# Designing a minibinder against a bacterial methyltransferase

The target is an S-adenosylmethionine-dependent methyltransferase from Pseudomonadota; the sequence shown may be one domain of it.

Target sequence: MTPLTAAETYLQDFHQRQVGATSAAFAHLPASSPAGSWASSYEVLTSLIPAVDTPLTVLDLACGDGHLLGLLAARQQAQLQLLGVDMSQGELAAARAVLPPSVRLLHGRGQTLELPSASVDYLVSHMALMLMDDIEQVVREMRRVLRPNGQFAAIVGRTFLLGEVNDVFMHVFKPIASTELPPLRFGDRRTGSEAGWRELLDGAFADVEFDDIDVPWTPTPGELWTALLDTYDIDRLDDGARQRLRNAFLDAVAPLQTGDGLIATGWGLRAVRARAA

Starting binder, a 74-residue minibinder: MKIKDLSEAERKALKFVLWDFMSGGGYSQFMGYDEDLEVTEESIREEVKEFSGIDPSDELLEEAIEEIKEFDNR

Predicted starting complex, target first:
């Protein structure tokens, strides 16, 4: 196993300090696209897993606190075998505490999955693949563990904040970050676009499809700021810079508030689906 | 970095753009964005213009490209 990168070291520390941050951000918010609507972005993925009485094995890659696996386990589908992998021991401890003992949890990285070749029918991942270093090796491991014609599906970032708020945030954030936050690169830029995904999956997967997923949210500015505190680059600012950003952001978004004091925003995500070739 | 011949506005724009390119153009993939950000004279020129309204000099573009490439090689 190669040493952790700087980004992986930070992510491991973050998820030890902030267990469940991803599910806290997404599990309670509905998701939608022209193709459908779901109770959350997690259900975009779980809805792809058929309710059948034949054996199926599902791997949740970077399973975090186990929220997606819990949705599947709640089906009580007798022949559904559930596996989760995550690099964070803190997240896995949380997952173990809430998941049935039949759900198998493994500590590991996507670049070296300790699973047999051709052993899973579905591989899903929620808000994680865009953070992984050596993504080509991750894709090779995903293809290796999937059975021929097995299904891959992931939720990744498409845009940050929905609506005008995004430009407002970036306008105040970038000048502060450029002086106060050393650059750190997370993952591979190809995971940020459809063309990039097609390049990464070419040869290993077929029938690549995308769906633009919106997760609308209408918080107060204070609620929005609290959610932003659980994002990596804001977490990485020192206390003084973070306070400056908070003040600048709250001032800048004030004109965007509706009569109820709320801001129309949300998260912009992308579903990626493909079949193991 | 060889930026001493740039105006104050050019230096600010360069610092901002360098951070953007070195961070991966979306500041982190967790935040997400939907464009590929390539290290070319044209992409850097567009970022400088959009951020600052400044039409960047050839010297600014050369310094930006060199610094990003040095960062990528570390």
């Amino acid at each position: 196993m190669t040493p952790l990168t700087a980004a992986e070291t930070y992510l491991q520390d973050f998820h030890q300090r902030q267990v469940g941050a991803t599910s806290a951000a997404f599990a309670h918010l509905p998701a939608s696209s022209p193709a459908g609507s779901w109770a959350s972005s997690y259900e975009v993925l779980t809805s792809l897993i058929p309710a059948v009485d034949t054996p199926l094995t599902v791997l949740d890659l970077a399973c975090g606190d186990g929220h997606l696996l819990g949705l599947l386990a709640a089906r009580q589908q007798a022949q559904l075998q559930l596996l989760g992998v995550d690099m964070s021991q803190g997240e896995l401890a949380a997952a173990r505490a809430v998941l049935p003992p039949s759900v198998r949890l493994l500590h590991g990285r996507g670049q070296t999955l300790e699973l047999p070749s051709a052993s899973v029918d579905y591989l899903v991942s929620h808000m994680a693949l865009m953070l992984m270093d050596d993504i080509e090796q991750v894709v090779r491991e995903m293809r290796r563990v999937l059975r021929p014609n097995g299904q891959f599906a992931a939720i990744v970032g498409r845009t940050f904040l929905l609506g005008e708020v995004n430009d407002v945030f970036m306008h105040v954030f970038k000048p502060i970050a450029s002086t106060e936050l050393p650059p750190l690169r997370f993952g591979d830029r190809r995971t940020g676009s459809e063309a990039g995904w097609r390049e990464l999956l070419d040869g290993a997967f077929a029938d690549v499809e995308f769906d633009d997923i919106d997760v609308p949210w209408t918080p107060t500015p204070g609620e929005l700021w609290t959610a932003l505190l659980d994002t990596y680059d804001i977490d990485r600012l020192d206390d003084g810079a973070r306070q400056r950003l908070r003040n600048a952001f709250l001032d800048a978004v004030a004109p965007l508030q509706t009569g109820d004091g709320l801001i129309a925003t949300g998260w912009g995500l992308r579903a990626v689906r493909a079949r193991a070739a | 970095m060889k930026i001493k011949d740039l105006s104050e506005a050019e230096r600010k724009a360069l610092k901002f753009v360098l951070w953007d390119f070195m961070s991966g153009g979306g500041y982190s993939q967790f935040m997400g964005y939907d464009e590929d950000l390539e290290v070319t004279e044209e992409s850097i020129r567009e970022e400088v213009k959009e951020f600052s309204g400044i039409d960047p000099s050839d010297e600014l573009l050369e310094e930006a490209i060199e610094e990003i490439k040095e960062f990528d090689n570390r």

Every structure and every outcome below is computed, from predicted complexes judged at their binding interface, and none has been measured.

## 1. Lys15 to Ala with Met31 to Phe

This mutant carries two replacements, Lys15 to Ala in the binder's first helix and Met31 to Phe in the loop after it. Its predicted affinity is lower, so the starting design stays the reference. In the reference, Lys15 only grazes the target's Ser178 and Thr179, while Met31 lies against the target's Phe160. For the mutant, the model settles on no reliable placement, so the new side chains' contacts can't be read. The cause stays open, and neither replacement can be singled out.

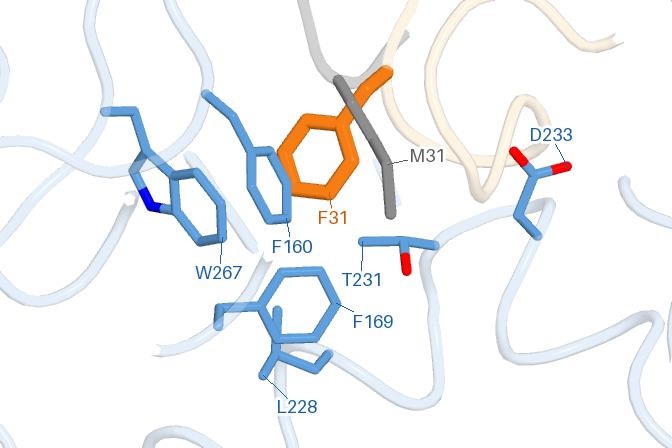
Met31 to Phe, with the mutant laid onto the earlier design's pose (old side chain gray, new one orange) and the target's Phe160, Phe169, Leu228, Thr231, Asp233 and Trp267 in blue. Here and below, any dashes link polar atoms that lie close in one sampled model; a bond that most other predictions lack is treated as absent in the text.

## 2. Asp34 to Glu

Asp34, in the same binder loop, becomes Glu. The mutant is less likely to bind, by the model, and the reference is unchanged. Asp34 sits at the edge of the interface, touching the target's Ser193 and Arg270 only lightly. Glu keeps the negative charge on a longer side chain, so charge alone doesn't account for the drop. The mutant's pose is again too uncertain to show what the longer side chain does.

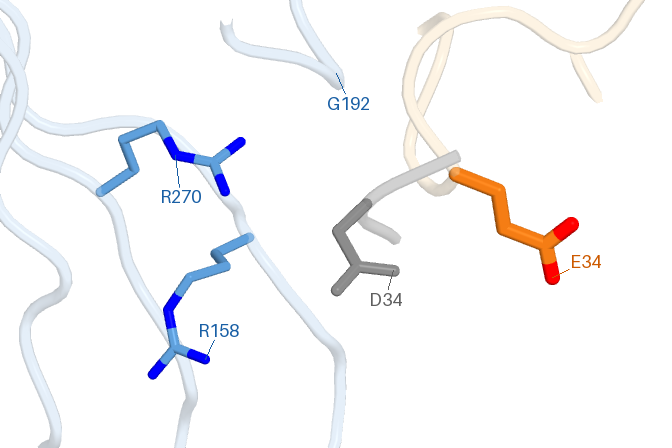
Asp34 to Glu, with the mutant laid onto the earlier design's pose, near the target's Arg158, Gly192 and Arg270.

## 3. Tyr33 to Pro with Leu37 to Gly

Two loop replacements come together here: Tyr33 to Pro and Leu37 to Gly. Predicted affinity is higher, and the mutant becomes the reference with both changes. Tyr33 had only light contact with the target's Arg158, Arg189 and Gly192. Pro33 packs against the target's Arg185, Gly187, Asp188 and Arg189. Residue 37 is marginal before and after. The binder also shifts: Ser28 now hydrogen-bonds to the backbone of the target's Phe186 and Phe30 engages Gly157, while Met31 gives up Phe160. The fuller packing at Pro33 probably helps, but the pair was not separated.

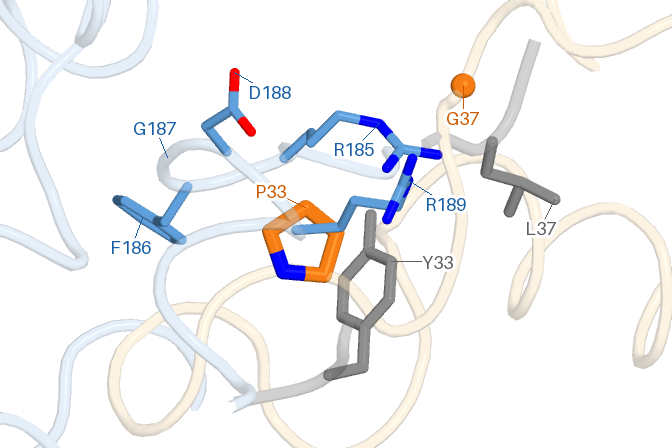
Tyr33 to Pro and Leu37 to Gly, with the old binder laid onto the new pose, near the target's Arg185, Phe186, Gly187, Asp188 and Arg189.

## 4. Phe16 to Ile

Phe16, in the binder's first helix, is replaced by Ile. The mutant is more likely to bind, by the model, and Ile16 is carried forward. Phe16 packed on the target's Lys174, Pro175 and Ser178; the smaller Ile keeps the first two and drops Ser178. As the pose shifts, the binder's Trp19 reaches the target's Asp233, and the backbones of Phe21 and Met22 hydrogen-bond to Arg189 and Arg185. Tyr27 loses its contacts with Phe169 and Thr231. Ile evidently leaves enough hydrophobic surface for this patch, but the mixed contacts don't fully explain the gain.

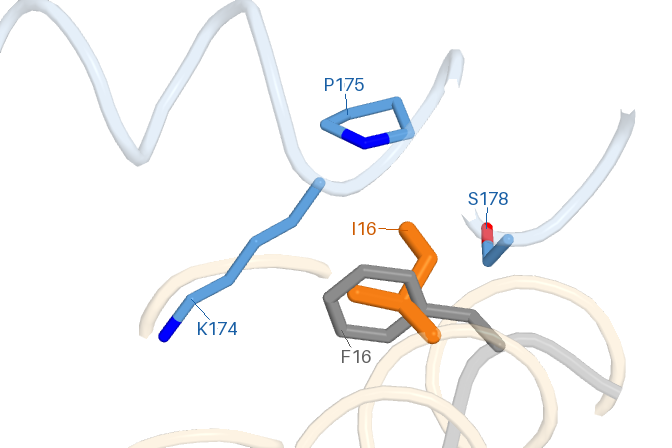
Phe16 to Ile, near the target's Lys174, Pro175 and Ser178.

## 5. Met22 to Phe with Phe30 to Tyr

Met22 in the first helix becomes Phe, and Phe30 in the loop becomes Tyr. Predicted affinity is lower, and the reference stands. Phe22 still packs on the target's Pro183, but its backbone hydrogen bond to Arg185 is gone. The bigger change is at position 30: Phe30 packs among the target's Phe26, Met127, Phe160 and Trp267, whereas Tyr30 holds no steady contact. A likely reason is that Tyr's added hydroxyl suits this greasy pocket poorly, though the pose also moves and the two replacements were not tested apart.

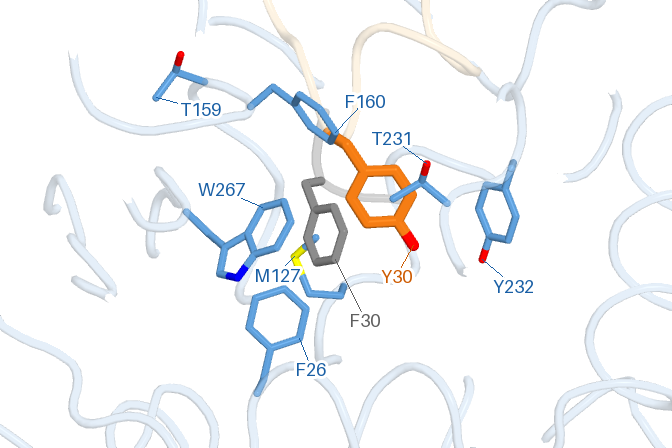
Phe30 to Tyr, near the target's Phe26, Met127, Thr159, Phe160, Thr231, Tyr232 and Trp267.

## 6. Lys15 to Arg

Lys15, on the first helix, becomes Arg. The model sees essentially no change, so Lys15 is kept. Lys15 only brushes the target's Ser178 and Thr179; Arg15 packs more firmly on Ser178. Both side chains are long and positively charged, which may be why the exchange is neutral. The extra contact earns nothing visible.

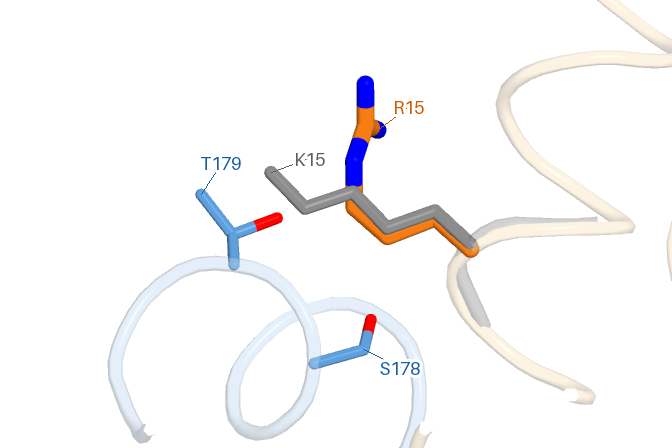
Lys15 to Arg, near the target's Ser178 and Thr179.

## 7. Gly26 to Lys with Phe71 to Met

Gly26, in the loop after the first helix, becomes Lys, and Phe71 in the third helix becomes Met. The mutant is far less likely to bind, by the model, and neither change is kept. Gly26 passes close to the target's Phe186, Tyr232 and Asp233 with little real contact; Phe71 packs on the target's Pro183. With both replaced, no dependable pose emerges. Lys brings bulk and charge where there was no side chain, a plausible source of trouble, but the loss of Phe71 could matter as much.

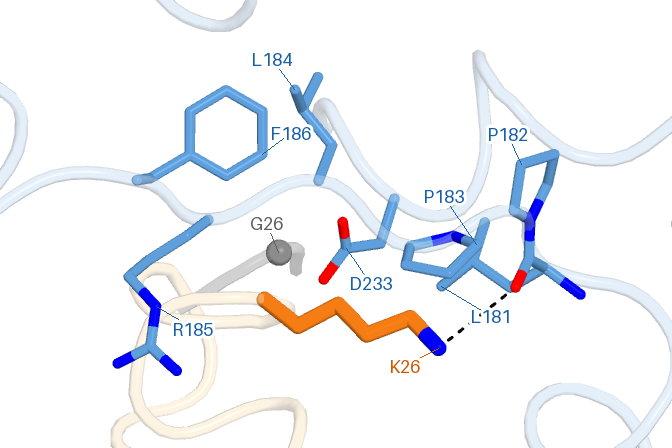
Gly26 to Lys, near the target's Leu181, Pro182, Pro183, Leu184, Arg185, Phe186 and Asp233.

## 8. Ser23 to Asn

Ser23, near the end of the first helix, becomes Asn. Predicted affinity is higher, and Asn23 joins the reference. Ser23 packs on the target's Pro183 and hydrogen-bonds to the backbone of Leu184. Asn23 keeps both contacts and adds a hydrogen bond to the target's Asp233, while Trp19 gives up its own packing there. The longer polar side chain, reaching an acidic partner without losing the old contacts, is the likely source of the gain.

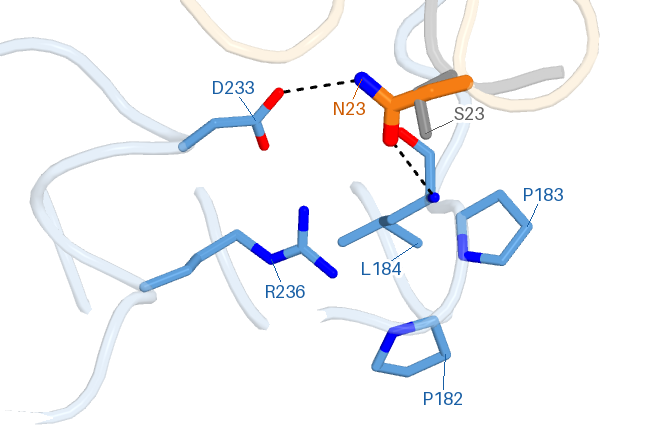
Ser23 to Asn, near the target's Pro182, Pro183, Leu184, Asp233 and Arg236.

## 9. Asp36 to Ser with Gly37 to Leu

Two neighbors in the binder's loop change: Asp36 to Ser, and Gly37 back to the original Leu. The mutant is more likely to bind, by the model, and both replacements are carried forward. Neither residue does much directly: Ser36 has no steady target contact, and Leu37 only skims Arg189. The gains lie nearby, where Pro33 now packs on the target's Met130 and Asp188, and Glu35 on Ser193. The pair may help the loop settle, but the contacts don't show how, or which residue matters.

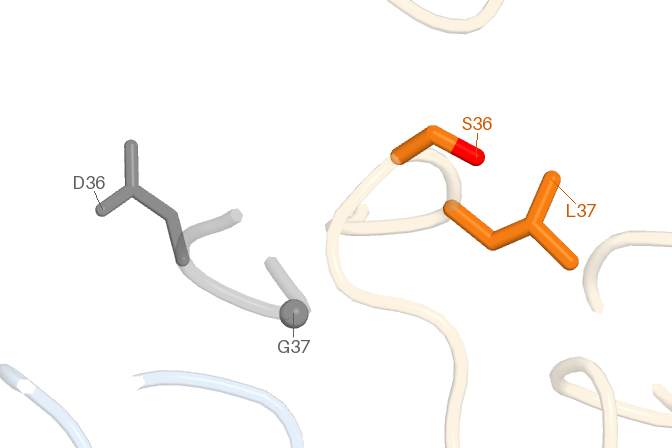
Asp36 to Ser and Gly37 to Leu, with the old binder laid onto the new pose; no target residue is close enough to be drawn.

## 10. Gly24 to Tyr with Glu47 to Tyr

Gly24, just after Asn23, becomes Tyr, and so does Glu47 in the second helix. Predicted affinity is far lower, and the reference is retained. Tyr24 touches the target's Arg189 as lightly as Gly24 did. At position 47, a salt bridge with the target's Lys174 shrinks to a glancing contact, as expected when an acid gives way to an uncharged residue. The pose shifts too, costing Asn23 its hydrogen bond to Asp233 and Tyr27 its packing on Met170. The two replacements can't be ranked.

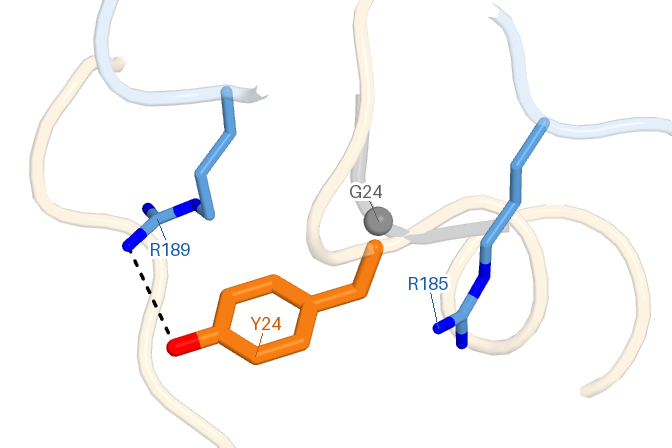
Gly24 to Tyr, with the old binder laid onto the new pose, near the target's Arg185 and Arg189.

## 11. Asn23 to Tyr

Asn23 in the first helix becomes Tyr. The mutant is less likely to bind, by the model, so Asn23 stays. Tyr23 still packs on the target's Pro183 but loses the hydrogen bonds to Leu184's backbone and to Asp233. Trp19 and Met22 also come away from Pro183, and Trp19 loses its hydrogen bond to the backbone of Leu181. Tyr's bulk probably disturbs these neighbors; new packing by Met31 and Phe71 doesn't compensate.

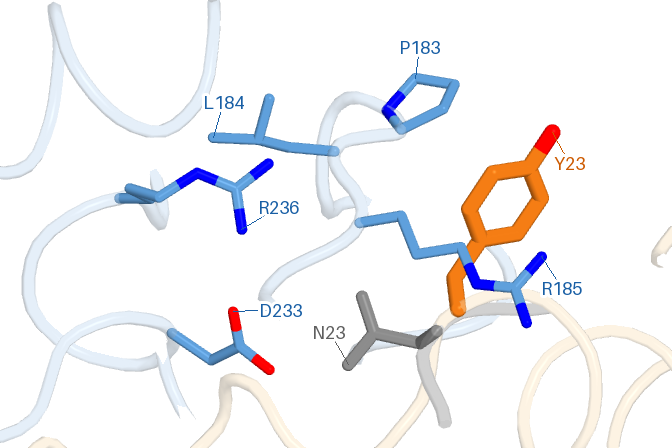
Asn23 to Tyr, near the target's Pro183, Leu184, Arg185, Asp233 and Arg236.

## 12. Gly32 to Ser

Gly32, in the binding loop, becomes Ser. Predicted affinity is lower, and Gly32 remains. Locally the change looks productive: Ser32 packs on the target's Met130 and Gly157 and hydrogen-bonds to Gly157's backbone, where Gly32 made only faint contact. Around it, however, Tyr27 loses a backbone hydrogen bond with Tyr232, Met31 leaves Thr159 and Pro33 leaves Met130. The added side chain probably costs the loop more than it brings.

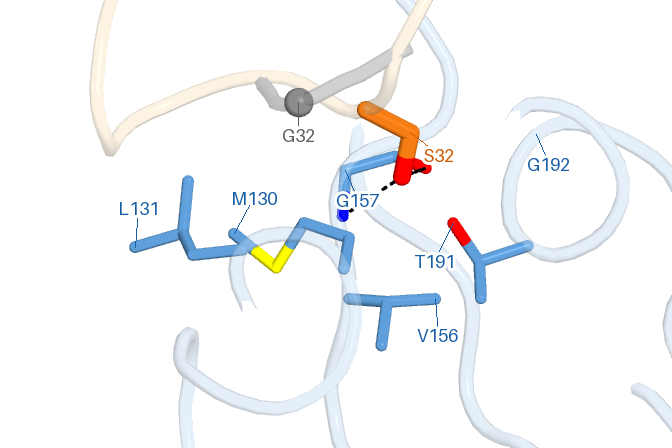
Gly32 to Ser, near the target's Met130, Leu131, Val156, Gly157, Thr191 and Gly192.

## 13. Trp19 to Tyr with Tyr27 to His

Trp19 in the first helix becomes Tyr, and Tyr27 in the loop becomes His. The mutant is far less likely to bind, by the model, and the reference holds. Trp19 packs on the target's Phe173, Ala177, Ser178, Leu181 and Pro183 and hydrogen-bonds to Leu181's backbone. Tyr19 loses Phe173, Pro183 and that hydrogen bond, gaining one to Asp233. His27 keeps its packing on Met170 and Phe173 but not the backbone hydrogen bonds with Tyr232 and Asp233. Tyr's smaller ring probably fills the Trp19 site less well, though His27 may share the blame.

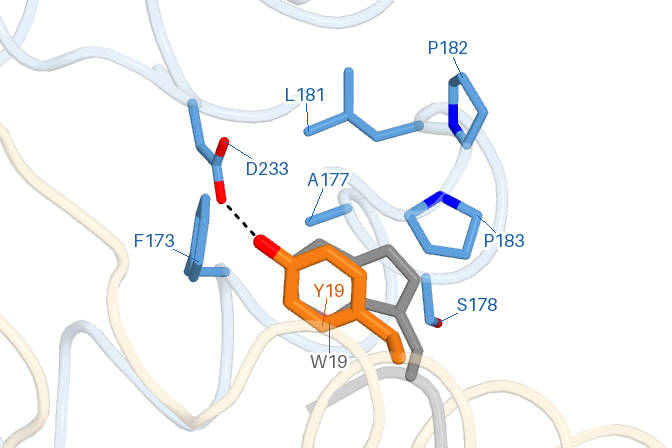
Trp19 to Tyr, near the target's Phe173, Ala177, Ser178, Leu181, Pro182, Pro183 and Asp233.

## 14. Ile68 to Gln

Ile68, in the third helix, becomes Gln. Predicted affinity is far lower, and Ile68 is kept. Ile68 barely meets the target's Arg189, and Gln68 has no steady contact, so the direct loss is tiny. Yet the pose shifts, and Trp19 loses Phe173 and Leu181. Swapping a hydrophobic residue for a polar one may upset the binder's own packing, but the target contacts can't confirm that.

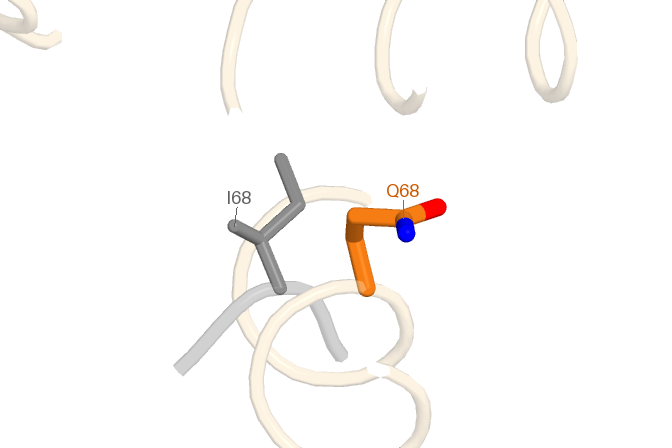
Ile68 to Gln, with the old binder laid onto the new pose; no target residue is close enough to be drawn.

## 15. Gly32 to Phe with Phe71 to His

Gly32 in the loop becomes Phe, and Phe71 in the third helix becomes His. The mutant is less likely to bind, by the model, and neither replacement is adopted. Phe32 packs widely, on the target's Met127, Gly157, Phe160, Trp267 and Leu269, and His71 still packs on Pro183. Meanwhile Tyr27 loses its backbone hydrogen bond with Tyr232, and Pro33 loses Met130 and Asp188. As with Ser32, new contacts at position 32 coincide with losses in the surrounding loop, though His71 may contribute.

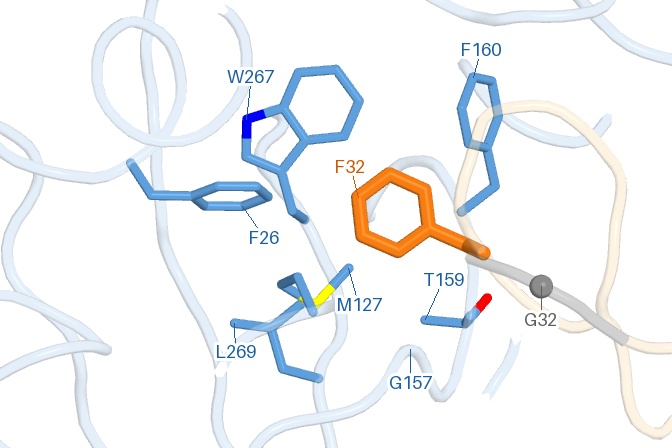
Gly32 to Phe, near the target's Phe26, Met127, Gly157, Thr159, Phe160, Trp267 and Leu269.

## The best design

The overall best is the mutant from section 9. It differs from the start by Ile16, Asn23, Pro33 and Ser36, with Leu37 restored, and its predicted affinity is far higher than the starting design's.

Final binder: MKIKDLSEAERKALKIVLWDFMNGGGYSQFMGPDESLEVTEESIREEVKEFSGIDPSDELLEEAIEEIKEFDNR

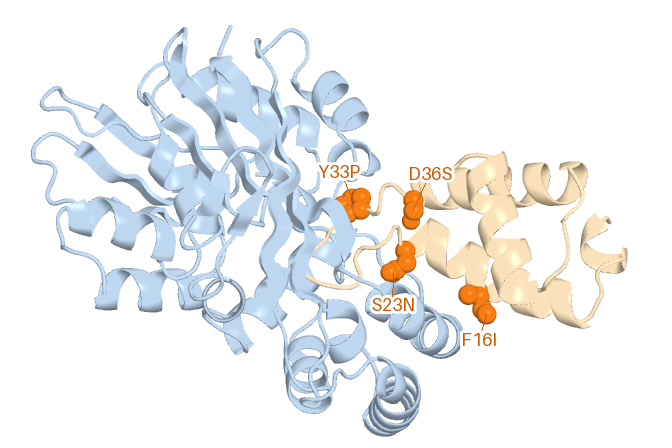
The whole final complex, target in pale blue and binder in pale orange, with the side chains that differ from the start as orange spheres.

## What this target wants from a binder

The predictions favor a hydrophobic first helix with a polar end. Trp19 is its broadest anchor, covering the target's Phe173 to Pro183 stretch, and a large aromatic seems best there, though Tyr was tried only alongside another change. Position 16 favors compact, hydrophobic Ile over Phe. Position 23 favors Asn, which can pack on Pro183 and hydrogen-bond to Leu184's backbone and Asp233; Ser does less, and Tyr is too disruptive.

In the loop, Phe30 suits the target's aromatic pocket around Phe26 and Trp267, and Pro33 packs near Met130, Asp188 and Arg189. Gly32 is best left without a side chain: Ser fares worse alone, and Phe does in a pair. Acidic residues suit the target's basic spots, with Glu35 facing Arg270, Glu47 and Asp20 facing Lys174, and Asp72 facing Arg185 and Arg189; of these only Glu47 was changed, and not alone.

The predictions advise against judging a replacement by its own new contacts, since several add packing while the neighbors lose theirs. They also warn against making Ile68 polar, despite its slight contact with the target. Bulk at Gly24 or Gly26 and changes at Phe71 look risky, but those were tested only in pairs.